# Antibody Fv variants against a gammaproteobacterial GNAT family acetyltransferase

Target sequence: MTRLWNDLDKDISRKLKVQPELFFVAEVDGNVIASAMAGYDGHRSAIYYLVVSPAYQGRGVGRLLTGHIEEHLASIGCPKLDIHVRSSNKSVLALYHSLGYSVEDTLCAAKRLIPDTIKRGSGFG

Starting Fv, heavy and light chains: VH: QVQLQQPGAELVKPGASVKLSCKASGYTDTNTVFNWVKQRPGQGLEWIGNIVLKNGVINYNEKFKRKATLTVDTSSSTAYMQLSSLTSDDSAVYYCVRYNVVTFILDYWGQGTLVTVSA VL: DIVMTQAAPSVSVTPGESVSISCRSSKSRFRIVPLNNIYWFLQRPGQSPQLLIYRVSNRFSGVPDRFSGSGSGTAFTLRISRVEAEDVGVYYCLQHEQLPLTFGAGTKLELK

The predicted pose of the binder on its target:
């Protein structure tokens, strides 16, 4: 399970400082086998970073975890739940399509506020 | 600065109904879920259910599903709980408790309403 | 339903000393939960409960730092150092990991 989160360390650390109650885990016998982050700002909600341990993939865990998050957000008054996934992640897109999610006719524009290249100042000086 | 205002006491007859209120004041915030909690004299706390101020979505503890009816008036930021078919077992203090959906904390309790069921 | 167990119905402590209050949650084989959503409340005599600790170890605003929470998994502890007369009352743990919300039976703190 440690490897499940190693590639997301920065995002998990930030999420645990912001709305940690929306960081959901699925456990079997006390062991974390899947996790997902959700966000709700009082206006919009979204699921981020749905991850299932390789040993448990294909067993419906992602569907159960998503369903739980849907129920939770509905219970606090959120009327709509977005997903944010890479277009290359075909398996996650198929899961959400099977759960009734559809691509909206809306453009998403983004601006990077912190440049990626600043941390590359390790050129031996 | 958030206050949950509840009436102090209600005296009611067995078999009747009573409608308890809980008004949120000090800060108008549609991001509130009202929770209701029962405490019999000298006893512990039982969660009855909750209701979302913004859209009226309700969750009941199955134990209270046939006893309590939750409603909300969004314009006045007031939650209501109706208790039906009252018996002596319903004599208790009933608290409302705020769940803040921005902070995700059960943070503030009302002062409670003492319901006394007496012939 | 998750059962919250506070094994000690009361504890007695000399003013100025420290005390710990325990709470254990029941556990199912498969569950989906927010990470460690455990609360501690204090109900002083004649008053409504008040929040002390949320998410296991976070003190709520205005709560003195002599109150601290710890724990993980199914075992949780509230520690009160340098106990004062105002700390007398009943302490309840609560889980908000899944519905229905469930409280422990309470632990009454008394001064010797």
């Amino acid at each position: 399970m440690t490897r499940l989160w190693n590639d997301l360390d920065k995002d998990i650390s930030r999420k645990l400082k912001v709305q940690p109650e929306l960081f959901f885990v699925a456990e079997v016998d006390g062991n974390v086998i899947a996790s997902a982050m959700a966000g709700y700002d009082g206006h919009r909600s979204a699921i981020y970073y749905l991850v299932v341990s390789p040993a448990y993939q294909g067993r419906g865990v992602g569907r159960l975890l998503t369903g739980h998050i849907e129920e939770h957000l509905a219970s606090i008054g959120c009327p709509k739940l977005d997903i944010h996934v890479r277009s290359s992640n075909k398996s996650v897109l198929a899961l959400y399509h099977s759960l009734g999610y559809s691509v909206e006719d809306t453009l998403c524009a983004a601006k990077r506020l912190i440049p990626d290249t600043i941390k590359r100042g390790s050129g031996f000086g | 600065q958030v206050q949950l205002q509840q009436p102090g006491a209600e005296l009611v007859k067995p078999g009747a109904s009573v409608k308890l209120s809980c008004k949120a004041s000090g800060y108008t915030d549609t991001n509130t879920v009202f929770n209701w909690v029962k405490q019999r004299p000298g006893q512990g706390l039982e969660w009855i259910g909750n209701i979302v101020l913004k859209n009226g979505v309700i969750n009941y503890n199955e134990k209270f599903k046939r006893k309590a009816t939750l409603t909300v008036d969004t314009s006045s930021s007031t939650a209501y709980m109706q208790l039906s078919s009252l018996t002596s077992d319903d004599s208790a203090v009933y608290y409302c408790v705020r769940y803040n959906v921005v902070t995700f904390i059960l943070d503030y309790w009302g002062q409670g309403t003492l319901v006394t069921v007496s012939a | 339903d998750i059962v919250m167990t506070q094994a000690a119905p009361s504890v007695s402590v000399t003013p100025g000393e420290s005390v710990s209050i325990s709470c254990r949650s029941s556990k199912s084989r498969f569950r989906i939960v927010p990470l460690n959503n455990i609360y501690w409340f204090l109900q002083r005599p004649g008053q409504s409960p008040q929040l002390l600790i949320y998410r296991v170890s976070n003190r709520f605003s205005g709560v003195p730092d002599r109150f601290s929470g710890s724990g993980s998994g199914t075992a949780f502890t509230l520690r009160i150092s340098r106990v004062e007369a105002e700390d007398v009352g009943v302490y309840y743990c609560l889980q908000h990991e899944q519905l229905p919300l469930t409280f422990g039976a309470g632990t009454k703190l008394e001064l010797k």

The site on the acetyltransferase comprised a strand from L22 to V28, helical residues between L64 and I76, and nearby positions including P20, Y40 and G42. Antibody residues are labelled heavy or light and numbered sequentially along each chain; all others belong to the target.

All structures and binding effects were computed, and none was measured. Each variant was built on, and compared with, the best design so far, called the incumbent. The first incumbent was the starting Fv, which had no reliably modelled position on the target.

## CDR-H3 and neighbouring loops

Heavy Y99F with light F30H and L35V was predicted to weaken binding. Neither parent nor variant docked convincingly, so contacts could not explain the difference, and the mutations were dropped.

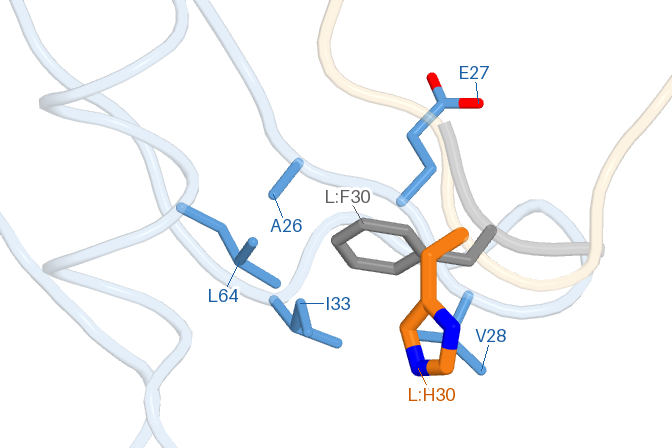
Light F30H near target A26, V28 and L64, with the old side chain gray, the new one orange and target residues blue. The close-ups each come from a single predicted structure, whose polar contacts are dashed; a bond that most other predictions lack is treated as absent in the text.

Heavy V102L and F104L with light L99K gave stronger predicted binding and became the incumbent. A credible complex now emerged, with heavy L104 resting against target Q19, E21 and L22. Heavy L102 grazed Q19, D41 and G42, and light K99 grazed E71 and S75. A flexible leucine may have fitted better than the rigid ring at heavy 104, though the three changes shared the credit.

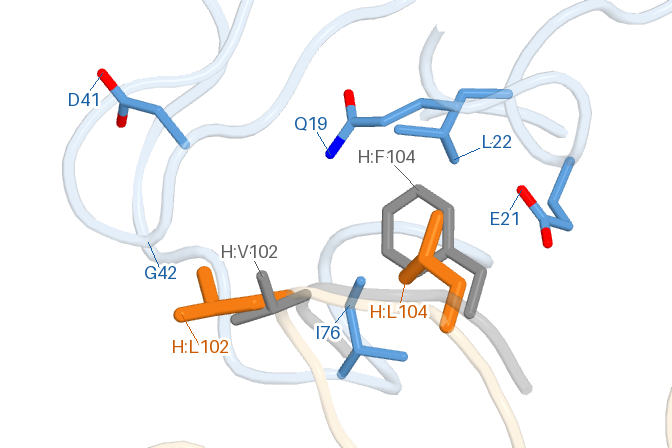
Heavy F104L and V102L beside target Q19, E21, L22, D41 and G42.

Heavy L53H with light P34L and L35E was expected to reduce affinity, and the docking became uncertain. Heavy L53 had made no consistent contact, whereas light P34 had lain against target E21 and F24, and light L35 had formed a backbone hydrogen bond with F23. Any of the three could have been responsible.

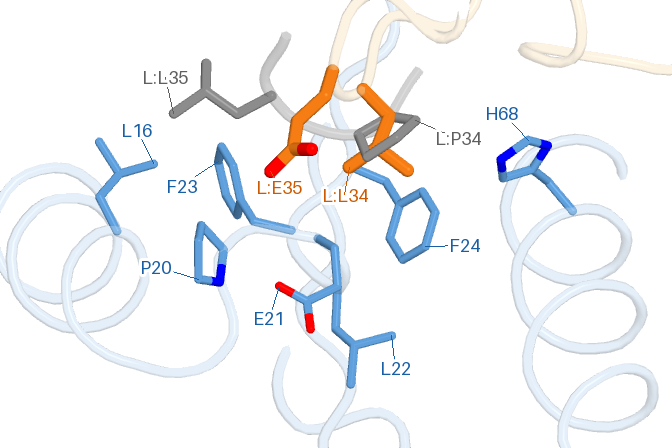
Light P34L and L35E near target E21, F23 and F24.

Predicted binding was also weaker with heavy Y99N and T103V plus light V33Y, which left no dependable complex. Heavy Y99 had leaned on target I76, heavy T103 had brushed E21, and light V33 had paired its backbone with V25. Losing the aromatic cover over I76 or disturbing that pairing were both plausible causes.

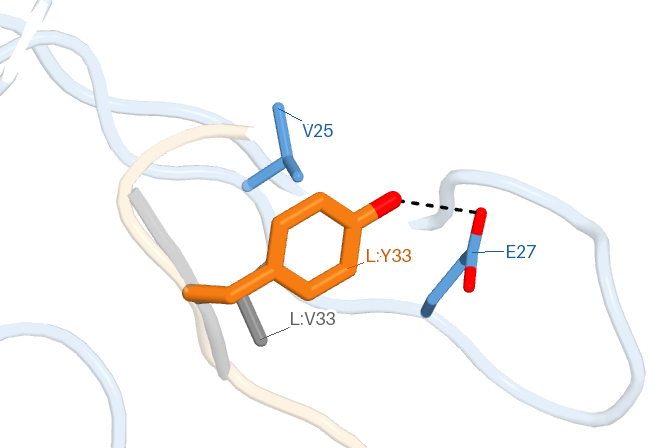
Light V33Y beside target V25 and E27.

Heavy L104V alone was predicted to weaken binding, and the Fv lost its defined placement. Valine is shorter than leucine and branches closer to the backbone, so it probably could not reach across target Q19, E21 and L22.

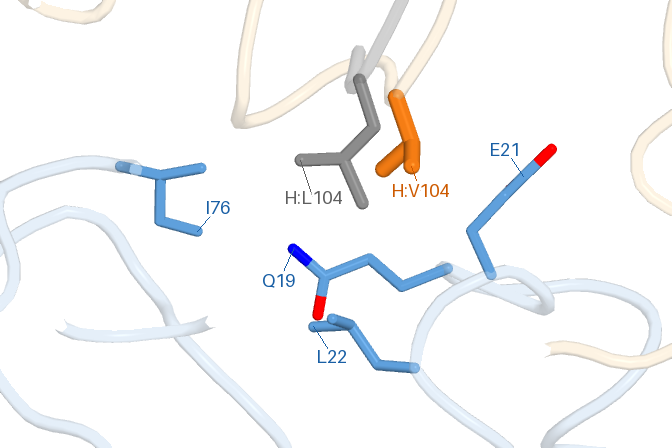
Heavy L104V facing target Q19, E21 and L22.

Light K99L, a return to the starting residue, was expected to reduce affinity and made the docking unreliable. The lysine therefore mattered despite only skimming target E71 and S75. Attraction to the negative charge of E71 was a possible reason, although no salt bridge was seen.

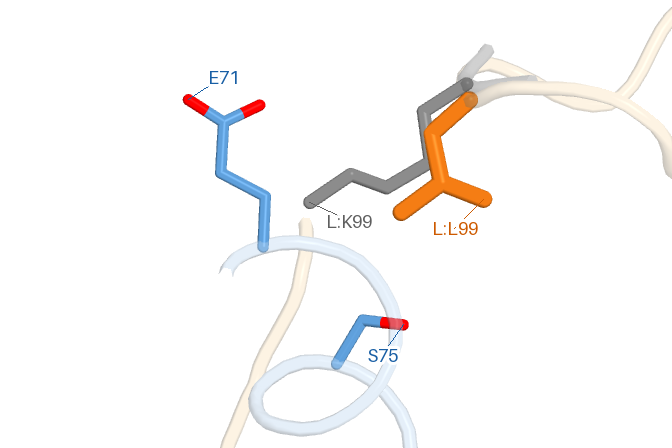
Light K99L near target E71 and S75.

## CDR-L1 along the strand and helix

Heavy V101I with light F30L and L35M gave weaker predicted binding and no trustworthy complex. Heavy V101 had sat against target Y40 and I76, light F30 had covered A26, V28 and L64, and light L35 had bonded to the F23 backbone. Although all three mutations preserved hydrophobic character, they changed shape, which may have spoiled a close fit.

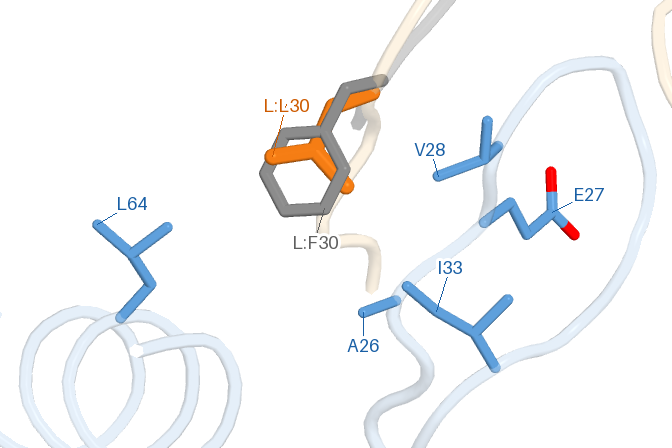
Light F30L near target A26, V28 and L64.

Heavy V52S with light I32E and E97Y was predicted to weaken binding greatly, leaving the placement unresolved. Heavy V52 had contacted target I76 and G77, while light E97 had only brushed H68. Light I32 had nestled among A26, L64, L65 and H68. Putting a charge into that largely nonpolar patch was probably costly, but it was not tested separately.

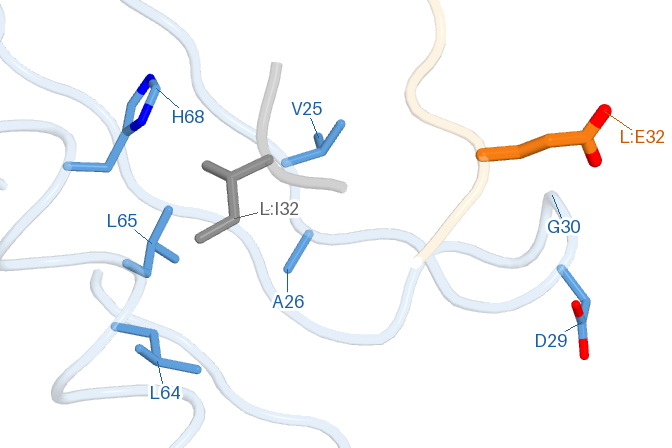
Light I32E, laid onto the earlier design's pose, among target A26, L64, L65 and H68.

With light F30M, I32W and K99H, predicted binding was weaker and the docking again uncertain. The variant removed the ring over target V28 and L64, put a much larger residue beside L65 and H68, and gave up the lysine near E71. Each was a possible liability.

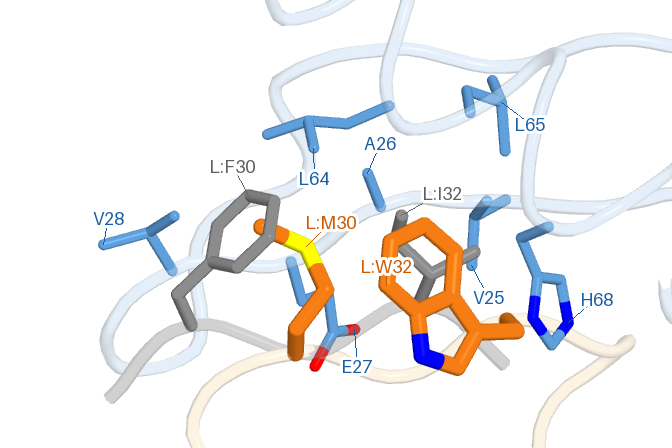
Light I32W and F30M near target A26, V28, L64, L65 and H68.

Light L35M alone left predicted binding about unchanged and was not kept. Methionine retained the backbone bond to target F23 and added side-chain contact with F23 and V25, without evident benefit. This tolerance pointed to heavy V101I, light F30L or their combination as the trouble in the earlier variant containing light L35M.

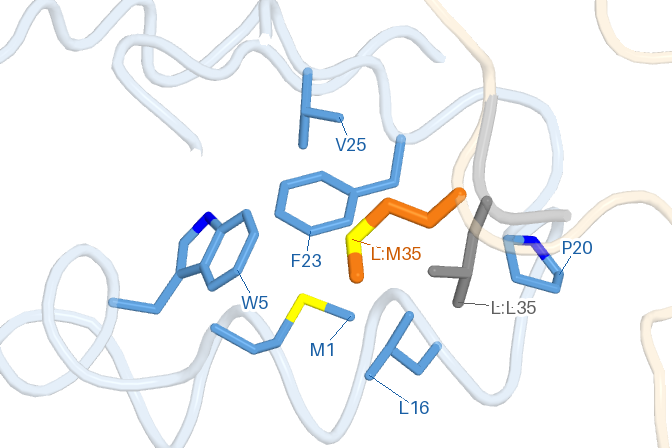
Light L35M beside target F23 and V25.

Light P34L alone was expected to enhance affinity greatly, and it became the incumbent. Proline had touched target E21 and F24, whereas leucine lay against L22, F23 and F24. Light L35 also gained contact with V25, although heavy L104 lost its packing on Q19 and E21, and light F30 on A26. Leucine probably suited this hydrophobic stretch better, and removing the proline ring may have freed the backbone to follow the strand. The earlier loss involving light P34L thus seemed to arise from its companions, heavy L53H and light L35E.

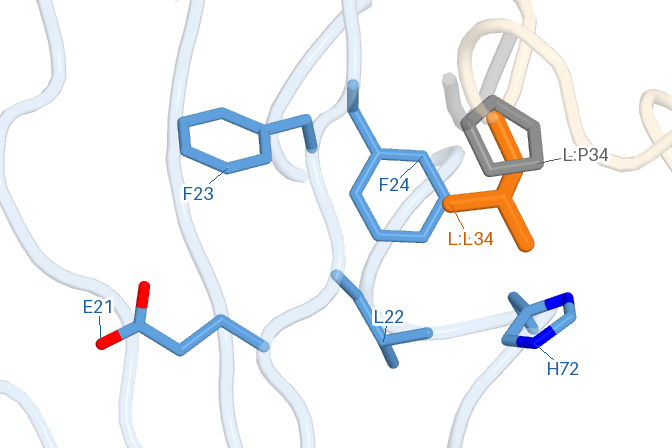
Light P34L against target E21, L22, F23 and F24.

## Around target P20 and L22

Heavy L102T with light V56A and E97L was predicted to strengthen binding, and all three were carried forward. The backbone of heavy L102 had hydrogen-bonded to target Q19, but the threonine merely grazed P20. Light 56 made no lasting contact before or after, and light 97 lost its faint touch on H68. Packing also lapsed between light R29 and target D29, and between light L34 and F23. These contacts did not explain the gain.

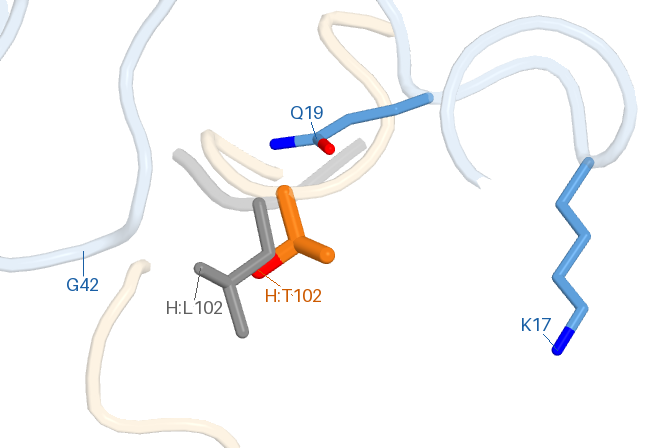
Heavy L102T near target K17, Q19 and G42.

Predicted binding was weaker with light L34Y. Tyrosine met the same target residues as leucine, L22 and F24, so the contacts gave no clear reason. Its bulkier ring or polar hydroxyl may have fitted less comfortably.

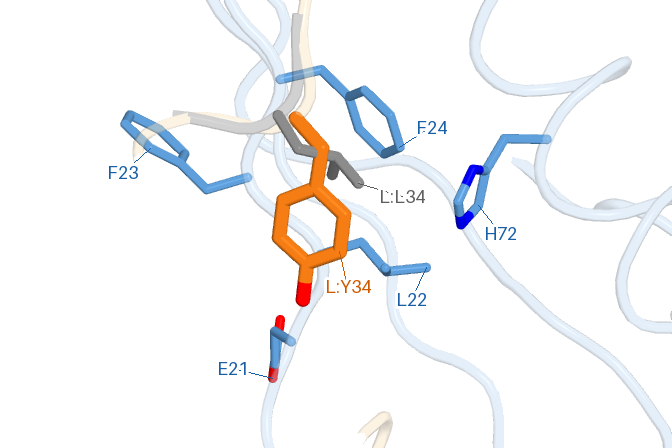
Light L34Y beside target L22 and F24.

Heavy L104S was expected to reduce affinity. Leucine had spanned target P20, E21 and L22, while the small, polar serine scarcely reached L22. Together with the valine result, this suggested a need for nonpolar reach at this position.

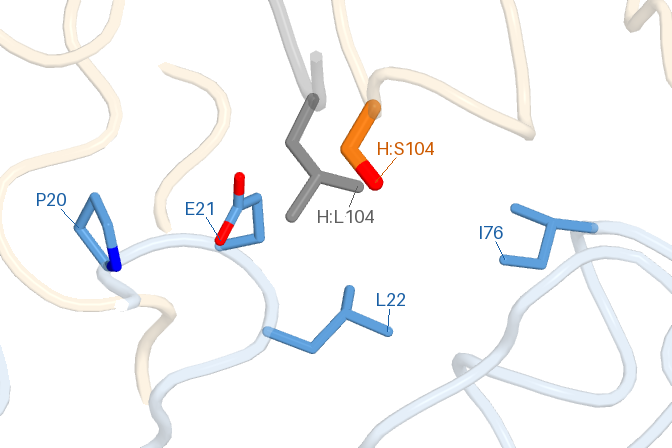
Heavy L104S facing target P20, E21 and L22.

Heavy V52W and V101I with light L34F gave much weaker predicted binding and no convincing placement. The original residues had rested on target I76 and G77, on Y40, and on L22 and F24, respectively. All three replacements were larger, making crowding a reasonable inference.

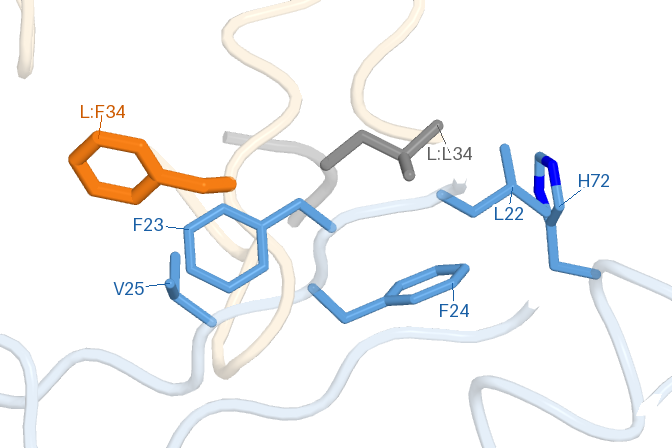
Light L34F, laid onto the earlier design's pose, near target L22, F23 and F24.

## Around target V25 and D29

Heavy Y99H with light R29Y and F30W was predicted to weaken binding sharply, and the complex became ill-defined. Light R29 had held target D29 through both a backbone hydrogen bond and a salt bridge, and tyrosine could not supply the charge. Tryptophan may also have been too large for the place of light F30 on A26, V28 and L64. Heavy Y99 had only skimmed L22 and I76.

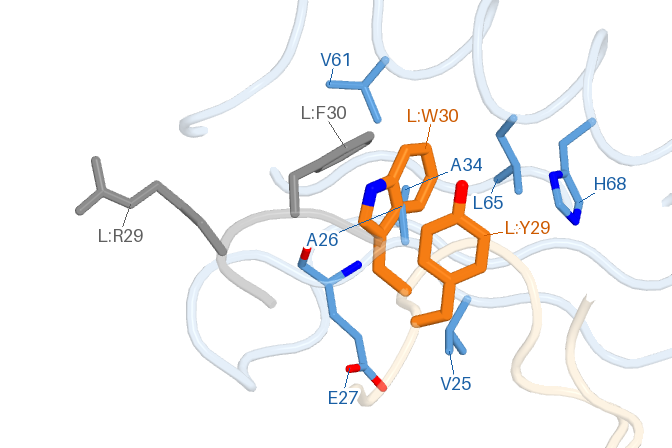
Light F30W and R29Y, laid onto the earlier design's pose, near target A26, E27, L65 and H68.

Heavy N59R with light R29H and V33L was expected to reduce affinity greatly, with no reliable docking. Heavy N59 had lain against target S75 and hydrogen-bonded to its backbone, a short-range fit that arginine might not reproduce. The variant also removed the arginine paired with D29 and altered light V33, the backbone partner of V25. Their separate effects remained unknown.

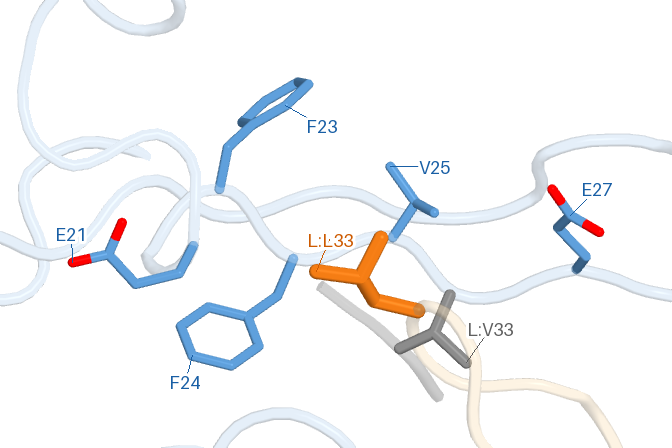
Light V33L near target F23, F24, V25 and E27.

## The whole interface

The best design carried heavy V102T and F104L with light P34L, V56A, E97L and L99K. Its predicted binding was much stronger than that of the starting Fv, and its interface was modelled with confidence.

Final sequences: VH: QVQLQQPGAELVKPGASVKLSCKASGYTDTNTVFNWVKQRPGQGLEWIGNIVLKNGVINYNEKFKRKATLTVDTSSSTAYMQLSSLTSDDSAVYYCVRYNVTTLILDYWGQGTLVTVSA VL: DIVMTQAAPSVSVTPGESVSISCRSSKSRFRIVLLNNIYWFLQRPGQSPQLLIYRASNRFSGVPDRFSGSGSGTAFTLRISRVEAEDVGVYYCLQHLQKPLTFGAGTKLELK

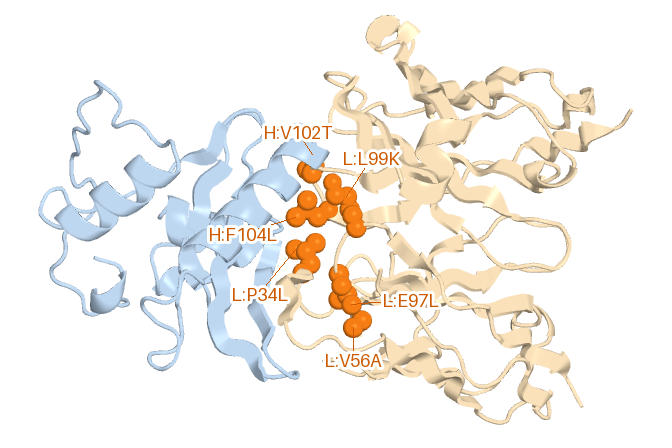
The final complex, with the target pale blue, the Fv pale orange and side chains that differ from the start as orange spheres.

The predictions favored a CDR-L1 running along the target strand, with backbone hydrogen bonds from light R29, R31, V33 and L35 to target D29, E27, V25 and F23, respectively. The two arginines added salt bridges to their acidic partners. Between these positions, light F30 and I32 covered the nonpolar surface around A26 and L64, and light L34 covered L22 and F24. Single mutations supported leucine over proline or tyrosine at light 34, leucine over valine or serine at heavy 104, and lysine over leucine at light 99. Light 35 accepted leucine or methionine.

On the heavy chain, the models also placed compact valines at 52, 57 and 101 against target I76, S75 and Y40, while K54, N55 and N59 hydrogen-bonded to the backbone of G42, G77 and S75. The predictions argued against shortening heavy L104 and, less firmly because the mutations came in groups, against enlarging the snug hydrophobic residues, placing acids at light 32 or 35, or removing the positive charge at light 29.